Mutating a minibinder against glycine cleavage system H protein

The target was glycine cleavage system H protein from archaeon BMS3Bbin15.

Target sequence: MVTIKAGTKEDCIWEFPDEFYYHEKDHIWAKVEDNKVTFGLDAFGTWGAGGIKQMRTFPLGRTLKKNQAFGNIESGKYIGPMRAPVSGKIIEVNTDVVSNPSSVNQAPYENWIIVIEAGNLDEDLKGLPHGKEGIEKWMKAEIDDYASKDLLKCD

Starting binder sequence: SIYSNLNFEEAAEEVRKLYKKYGGISEEELKEILSGLGLDLEDEDVQDQIEMIYEVGIENFPAESIILWIKQLLEKKNQ

The predicted pose of the binder on its target:
Amino acid sequence: MVTIKAGTKEDCIWEFPDEFYYHEKDHIWAKVEDNKVTFGLDAFGTWGAGGIKQMRTFPLGRTLKKNQAFGNIESGKYIGPMRAPVSGKIIEVNTDVVSNPSSVNQAPYENWIIVIEAGNLDEDLKGLPHGKEGIEKWMKAEIDDYASKDLLKCD
Amino acid sequence: SIYSNLNFEEAAEEVRKLYKKYGGISEEELKEILSGLGLDLEDEDVQDQIEMIYEVGIENFPAESIILWIKQLLEKKNQ
Repeated sequence: MVTIKAGTKEDCIWEFPDEFYYHEKDHIWAKVEDNKVTFGLDAFGTWGAGGIKQMRTFPLGRTLKKNQAFGNIESGKYIGPMRAPVSGKIIEVNTDVVSNPSSVNQAPYENWIIVIEAGNLDEDLKGLPHGKEGIEKWMKAEIDDYASKDLLKCD
Repeated sequence: SIYSNLNFEEAAEEVRKLYKKYGGISEEELKEILSGLGLDLEDEDVQDQIEMIYEVGIENFPAESIILWIKQLLEKKNQ
């Protein structure tokens, strides 16, 4: 578990399982178990979105390319895509989370969204943030980027 | 393009009108409205969101979701 903190605000602390891989821009965590990969929204993406009101996903059986949107989240102030960190076929959708997406705000690493069966995993994992140092480097750059755009309210 | 020099309120009204009349908005109609607002359709994030909307299906996006997205795009443009 990697802890990332920004500024002085207590709610600007985010944890990241270091065994997961991450989509850098959309903050989708990927838990790899052989050829099955589970996707969810990480703590920083969840924090940025605020209270999630709606979530939409592609249906079971759809094949995803790496970086392809597999769904969408909507809050009171934000609507945007969720992009796949790795390619594969959707084999499971968490309908409890999709129908009640505020669950992600309460426990983002327990409330997974989809499971895919990956077919090109070794190649697709290259370059994704992973492990303590990879996550720290990525999140430092991400925090700097958000701060430069006045999107980080952690003072 | 049948839209030119739209402002946000005009775009929102048109989206609601299309939803009331047809139950949704087509990809071409959405692009025409975005173009009428002066938004850049070549922008990668705009293209990715349009693709996702119509791959998921427009029936999953009420008019207010589309209007929220338009507002978000316009606020970003003015920064």

All structures and binding outcomes described here were predicted by computation rather than measured.

The first design made three mutations in helix 3 of the binder, D45F, D48E and E55R, and was expected to be a far weaker binder than its parent, the starting sequence. Binder Asp45 had formed salt bridges with target Lys25 and Arg83, and Asp48 with Arg83. Binder Glu55 had rested on target Phe58 and paired with Arg62. No reliable pose emerged, though reversing the charge beside Arg62 was one plausible cost.

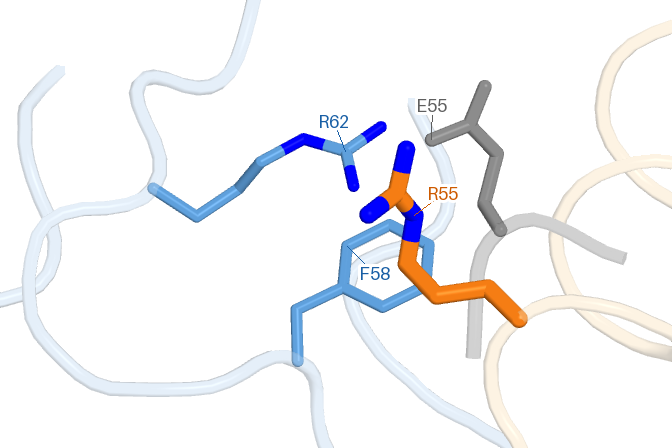
E55R beside target Phe58 and Arg62, with the old side chain gray, the new one orange and target residues blue. The close-ups each come from a single predicted structure, whose polar contacts are dashed; the text follows the consensus of the predictions, so the two can differ.

E55F, V56N and W69A, also made on the starting sequence, greatly underperformed in silico. Binder Glu55 and Val56 had lain against target Phe58, and Trp69 in helix 4 against target Ile79. The variant could not be placed with confidence. A polar asparagine and a small alanine may have covered those hydrophobic residues poorly.

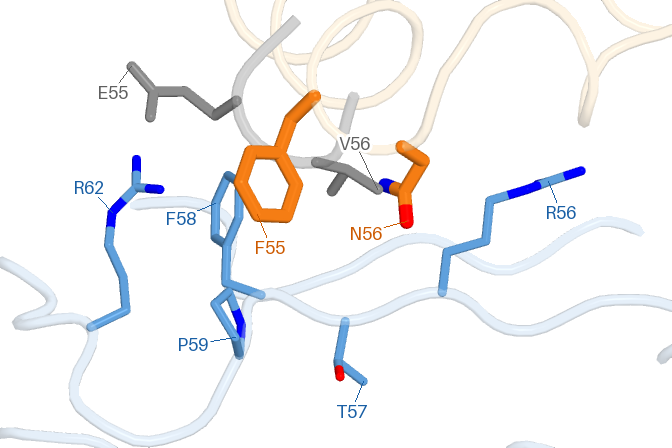
E55F and V56N near target Arg56, Phe58 and Arg62.

With D45E, M52L and V56L in helix 3, the modelled interface improved, and this design became the parent. Binder Leu52 kept the methionine's contacts with target Ala69 and Asn72 and added Phe58 and Pro81. Binder Leu56 reached target Arg56 and Thr57 as well as Phe58, and binder Leu68 gained target Lys77. Glu45 gave up the aspartate's salt bridges. Broader nonpolar packing probably outweighed that loss, although no mutation was tested alone.

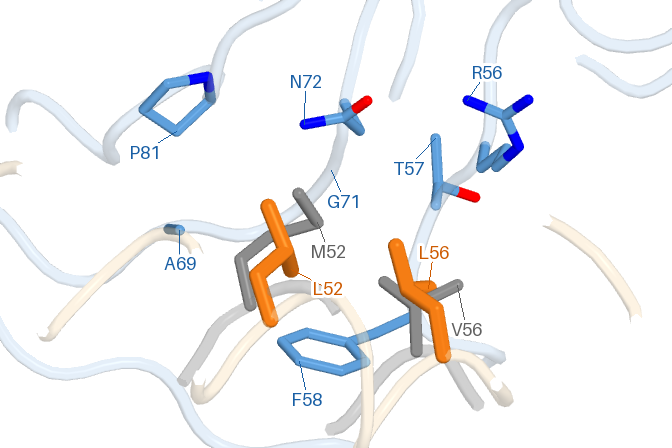
M52L and V56L with target Arg56, Thr57, Phe58, Ala69, Asn72 and Pro81.

L56S, F61M and Q72S were predicted to impair binding. Binder Ser56 traded the leucine's packing for a hydrogen bond to the backbone of target Thr57. In the binder's loop, Met61 kept target Arg56 but lost Asn72 and Ile79. In helix 4, Ser72 still bonded to the backbone of target Ile79 but no longer reached Tyr78. The pose shifted, and new contacts with target Lys65 and Gln68 apparently did not repay the lost packing.

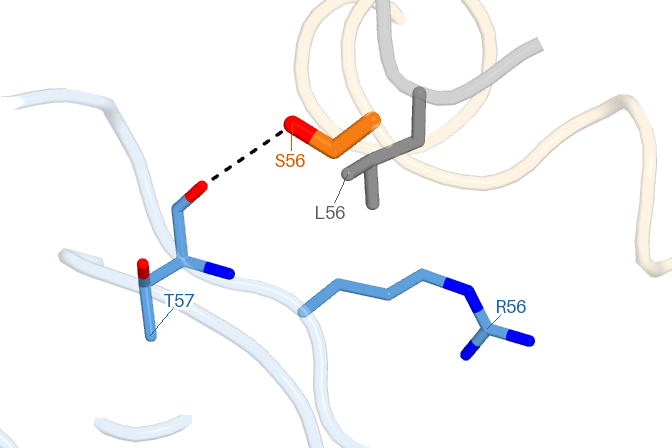
L56S near target Arg56 and Thr57, with the old binder laid onto the new pose.

The single mutation F61E outperformed the parent in silico and was carried forward. Binder Phe61 had touched target Arg56, Asn72 and Ile79. Glu61 still lay along Arg56 and now formed a salt bridge with it, which probably explained the gain despite the like charge of target Glu74 nearby. Its neighbours adjusted too: binder Ile58 settled against Arg56, while Asn60 lost its backbone hydrogen bond to that arginine.

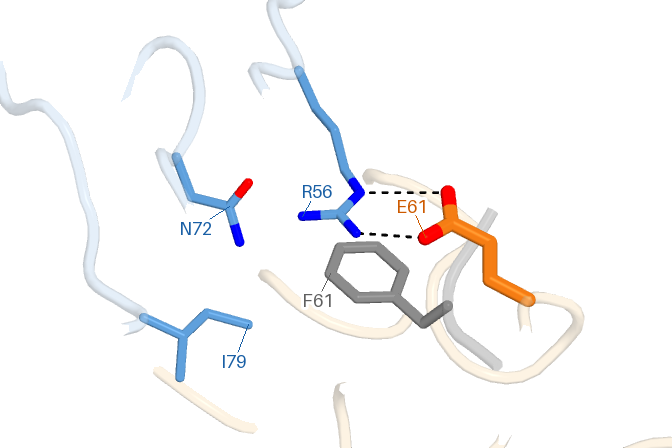
F61E with target Arg56, Asn72 and Ile79.

E9Q, E45D and N60F made the modelled interface deteriorate sharply. In the parent, binder Glu9 in helix 1 and Asn60 in the loop had no lasting target contact, and Glu45 only grazed target Arg83. The variant had no dependable pose, and these sparse contacts did not explain why.

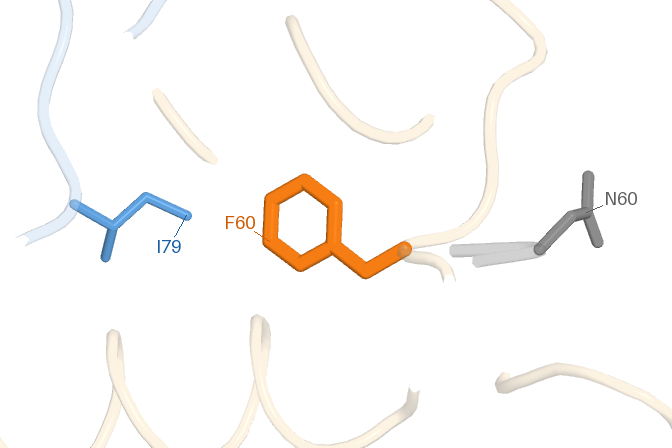
N60F near target Ile79, with the variant laid onto the parent's pose.

A design carrying E45D, S65G and L68F was expected to be a much weaker binder, and its placement was uncertain. In helix 4, binder Ser65 had hydrogen-bonded to target Arg56 and Glu74, while Leu68 had fitted against target Lys77, Tyr78 and Ile79. Glycine has no hydroxyl and tends to loosen helices, and phenylalanine may have fitted poorly in the leucine's space.

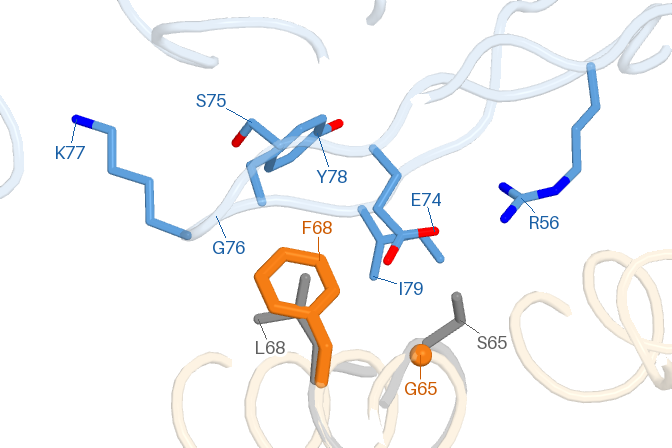
S65G and L68F laid onto the parent's pose, near target Arg56, Glu74, Lys77, Tyr78 and Ile79.

E45A, E55M and E61D were predicted to impair binding severely, leaving no trustworthy pose. Binder Glu45 had been marginal, but Glu55 had touched target Phe58 and Glu61 had paired with target Arg56. Aspartate keeps the charge with one less methylene, so it may have reached the arginine less well, though the other mutations could also have been responsible.

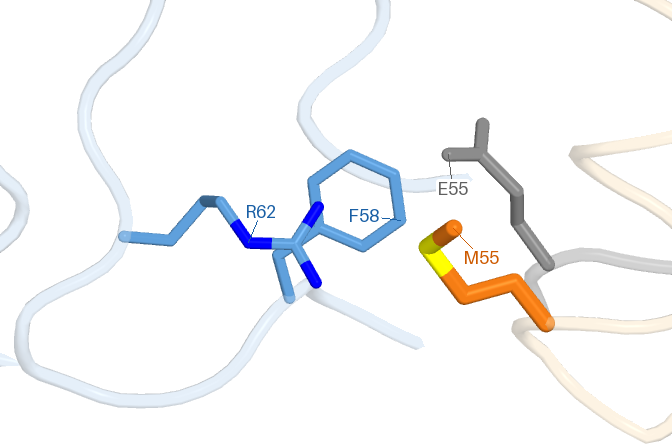
E55M beside target Phe58 and Arg62.

The combination of E55Q, L56F and Q72R underperformed by a wide margin in silico. Binder Leu56 had nestled among target Arg56, Thr57, Phe58, Gly71 and Asn72. Binder Gln72 had touched target Tyr78 and Ile79 and bonded to the latter's backbone. Larger side chains may have crowded both sites, but there was no confident model in which to check this.

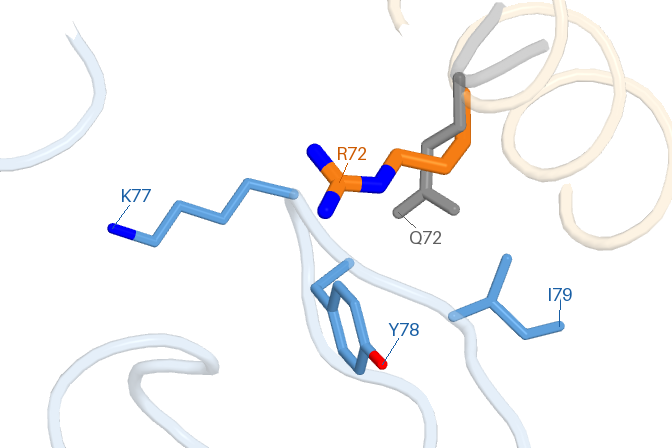
Q72R laid onto the parent's pose, near target Lys77, Tyr78 and Ile79.

S35T, D48E and W69F were predicted to improve binding, and all three passed into the new parent. Binder position 35, in helix 2, remained without steady contact, and the longer Glu48 just brushed target Arg83. Phe69 touched target Ile79 more lightly than the tryptophan had, while binder Leu68 gained contact with target Glu74. The smaller ring may have let helix 4 settle differently, but these modest changes gave no clear explanation.

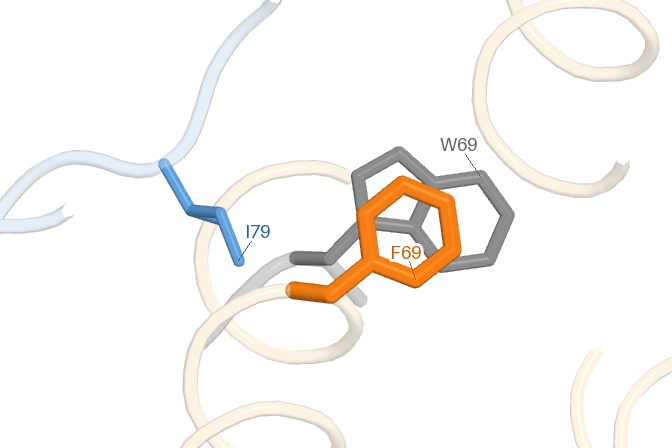
W69F beside target Ile79.

After S4N, Y19F and I53L, the modelled interface deteriorated. Binder positions 4 and 19 had no stable target contact before or after. In helix 3, Leu53 began to graze target Asn72 and Ile79, while target Arg56 lost both its packing with binder Ile58 and its hydrogen bond with binder Ser65. Those losses were the likeliest cause.

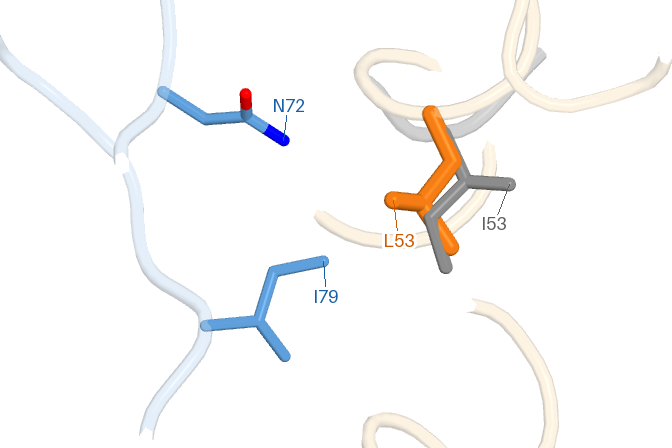
I53L with target Asn72 and Ile79.

L6P, G36S and K71A gave a design expected to be a weaker binder. These binder positions, in an early loop, helix 2 and helix 4, did not steadily engage the target in either form, so contacts did not account for the result. An effect on the binder's own fold was possible.

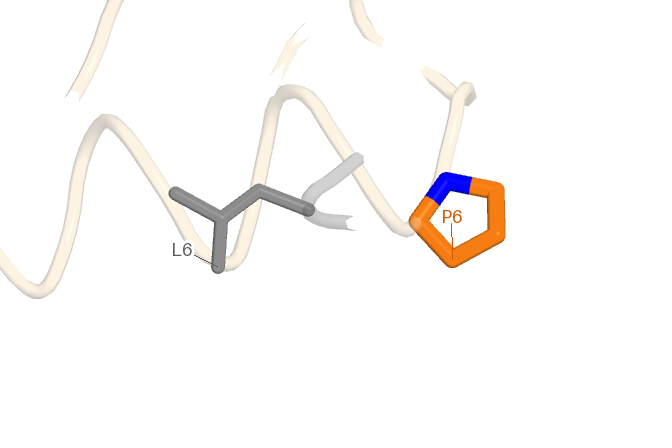
L6P with the old binder laid onto the new pose and no target residue close enough to draw.

E45K, L52F and E61M underperformed heavily in silico. Binder Phe52 left the leucine's site on target Phe58 and Ala69 and lay against Asn72, Ile79, Gly80 and Pro81. Met61 touched target Arg56 but could not form the salt bridge, and Lys45 found no steady partner. Binder Leu56 and Ile58 also lost Arg56, and Glu55 lost Phe58. Both the missing charge pair and the displaced packing probably contributed.

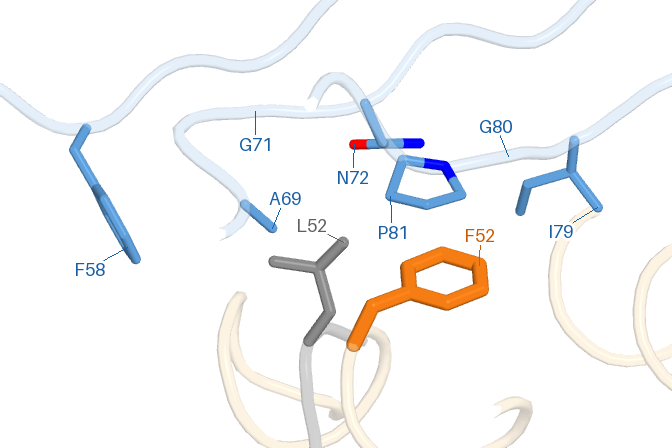
L52F among target Phe58, Ala69, Asn72, Ile79, Gly80 and Pro81.

K17E, E61P and K71A were predicted to impair binding greatly. Binder positions 17 and 71 stayed out of steady contact. Pro61 gave up both the packing and the salt bridge with target Arg56, and binder Ser65 lost its hydrogen bond to the same residue. Binder Glu45 gained a salt bridge with target Lys25 and Gln49 reached target Pro81, but these seemed poor substitutes for holding the arginine.

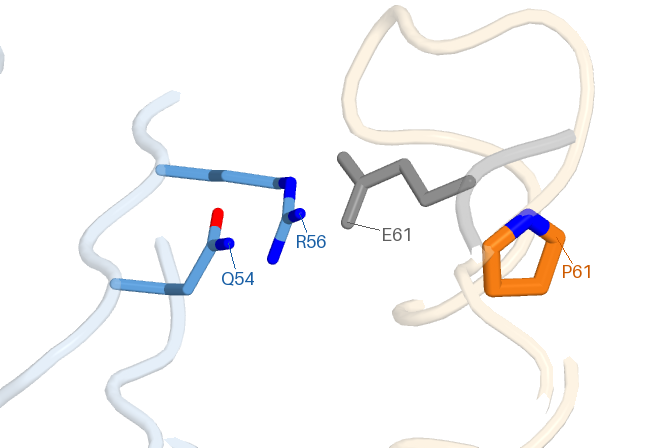
E61P near target Gln54 and Arg56.

With E48P, L56A and F69W, the modelled interface deteriorated drastically, and no reliable pose remained. Alanine was probably too short to replace binder Leu56 against target Arg56, Phe58, Gly71 and Asn72. Proline, which lacks a backbone amide hydrogen, may also have distorted helix 3. Trp69 had been tolerated in earlier parents and was a less likely cause.

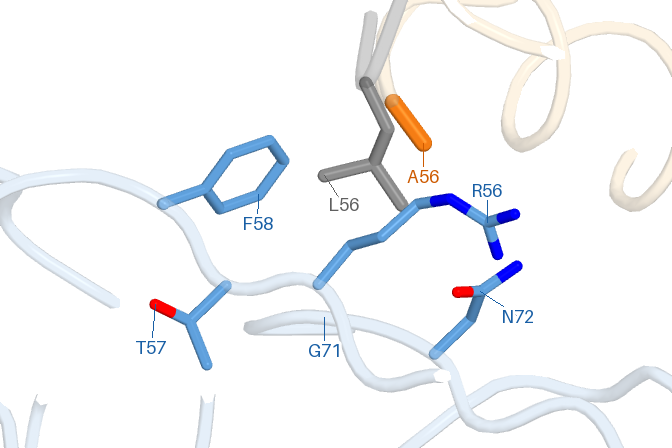
L56A laid onto the parent's pose, near target Arg56, Phe58, Gly71 and Asn72.

I53L on its own underperformed the parent in silico. Binder Ile53 had made no steady target contact, whereas the leucine again brushed target Asn72 and Ile79. Once more, target Arg56 lost its packing with binder Ile58 and its hydrogen bond with Ser65. This mutation was therefore enough to reproduce the losses seen when it accompanied S4N and Y19F.

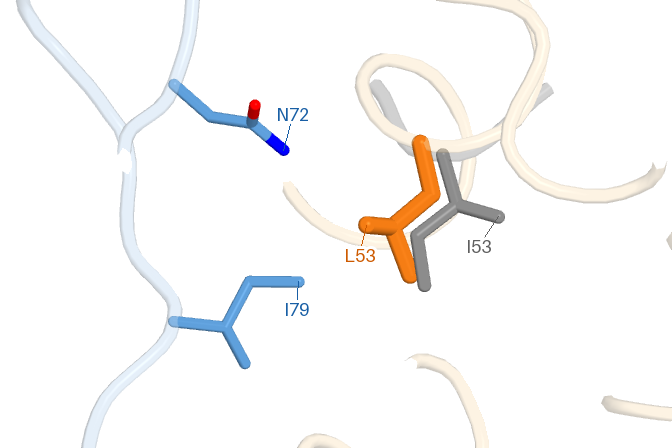
I53L beside target Asn72 and Ile79.

I58L, alone in the binder's loop, was expected to give a far weaker binder. Leucine rested on target Arg56 as isoleucine had, but the hydrogen bond from binder Ser65 to that arginine disappeared. The two side chains differ only in branching, which suggested that the shape of Ile58 helped position Arg56 for its other partners.

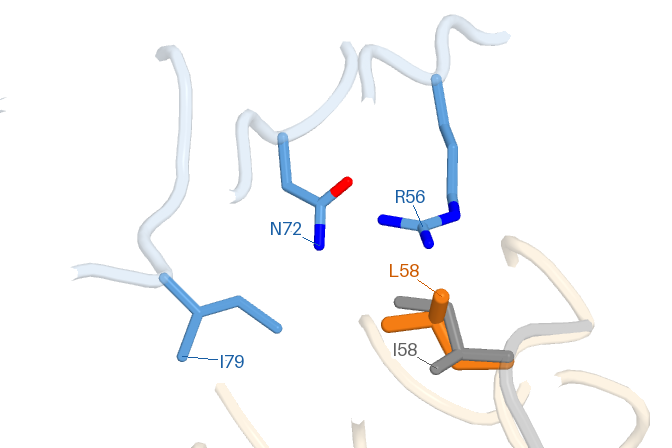
I58L with target Arg56, Asn72 and Ile79.

E45I, L52G and E61D were predicted to impair binding sharply, and the complex could not be modelled with confidence. Glycine removed the binder side chain that had covered target Phe58, Ala69 and Pro81, and may have destabilized helix 3. Asp61 again shortened the acid facing target Arg56, while Ile45 replaced a residue with only a faint contact. Their effects could not be separated.

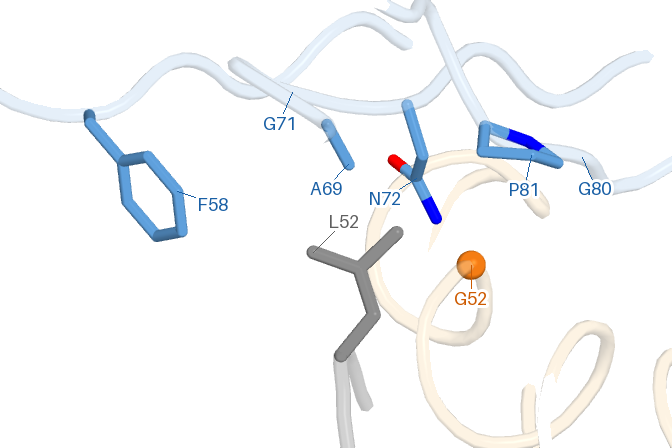
L52G laid onto the parent's pose, near target Phe58, Ala69 and Pro81.

E45Q, E48D and E55Y greatly underperformed in silico, with no dependable pose. Binder Glu45 and Glu48 had only skimmed target Arg83, while Glu55 had lain on target Phe58. A bulky tyrosine or the reduced negative charge on helix 3 may have mattered, but the contacts did not settle the question.

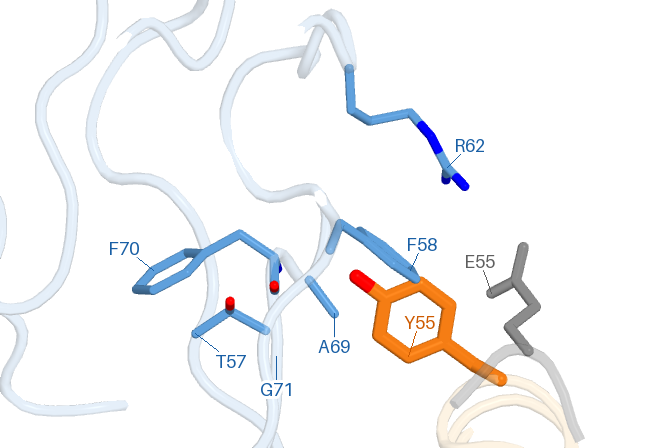
E55Y laid onto the parent's pose, near target Phe58, Arg62 and Ala69.

The best design overall was the one produced by S35T, D48E and W69F, which also inherited D45E, M52L, V56L and F61E. It was expected to be a far stronger binder than the starting design, and its interface was predicted with confidence.

Final binder sequence: SIYSNLNFEEAAEEVRKLYKKYGGISEEELKEILTGLGLDLEDEEVQEQIELIYELGIENEPAESIILFIKQLLEKKNQ

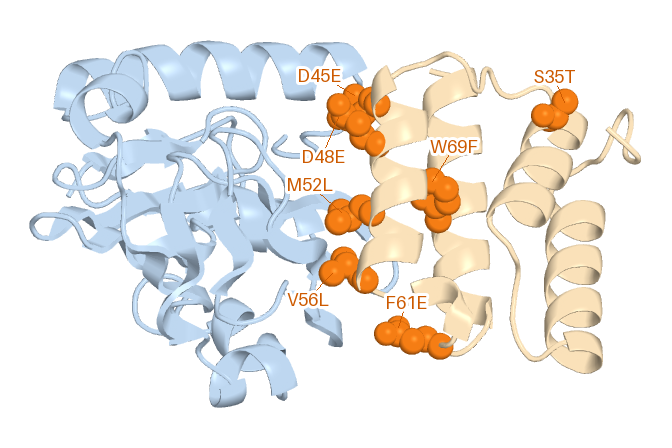
The whole final complex, with the target pale blue, the binder pale orange and side chains that differ from the start as orange spheres.

The predictions favored a binder that surrounded target Arg56, using glutamate at position 61 for a salt bridge, serine at 65 for hydrogen bonds to Arg56 and Glu74, and Leu56 and Ile58 for packing. They also favored leucines at binder positions 52 and 56 over the patch around target Phe58, with Glu55 alongside. On helix 4, the preferred designs kept Leu68 against target Glu74, Lys77 and Ile79, and Gln72 both touching target Tyr78 and bonding to the backbone of Ile79. The starting salt bridges to target Lys25 and Arg83 were dispensable.

The predictions disfavored leucine in place of binder Ile53 or Ile58, each shown by a single mutation. Designs also fared worse with small or aromatic residues at 52 or 56, with any tested replacement of Glu55, or with a shorter or uncharged residue in place of Glu61, although those changes always came with others. A recurring warning sign in the models was the loss of the hydrogen bond between binder Ser65 and target Arg56.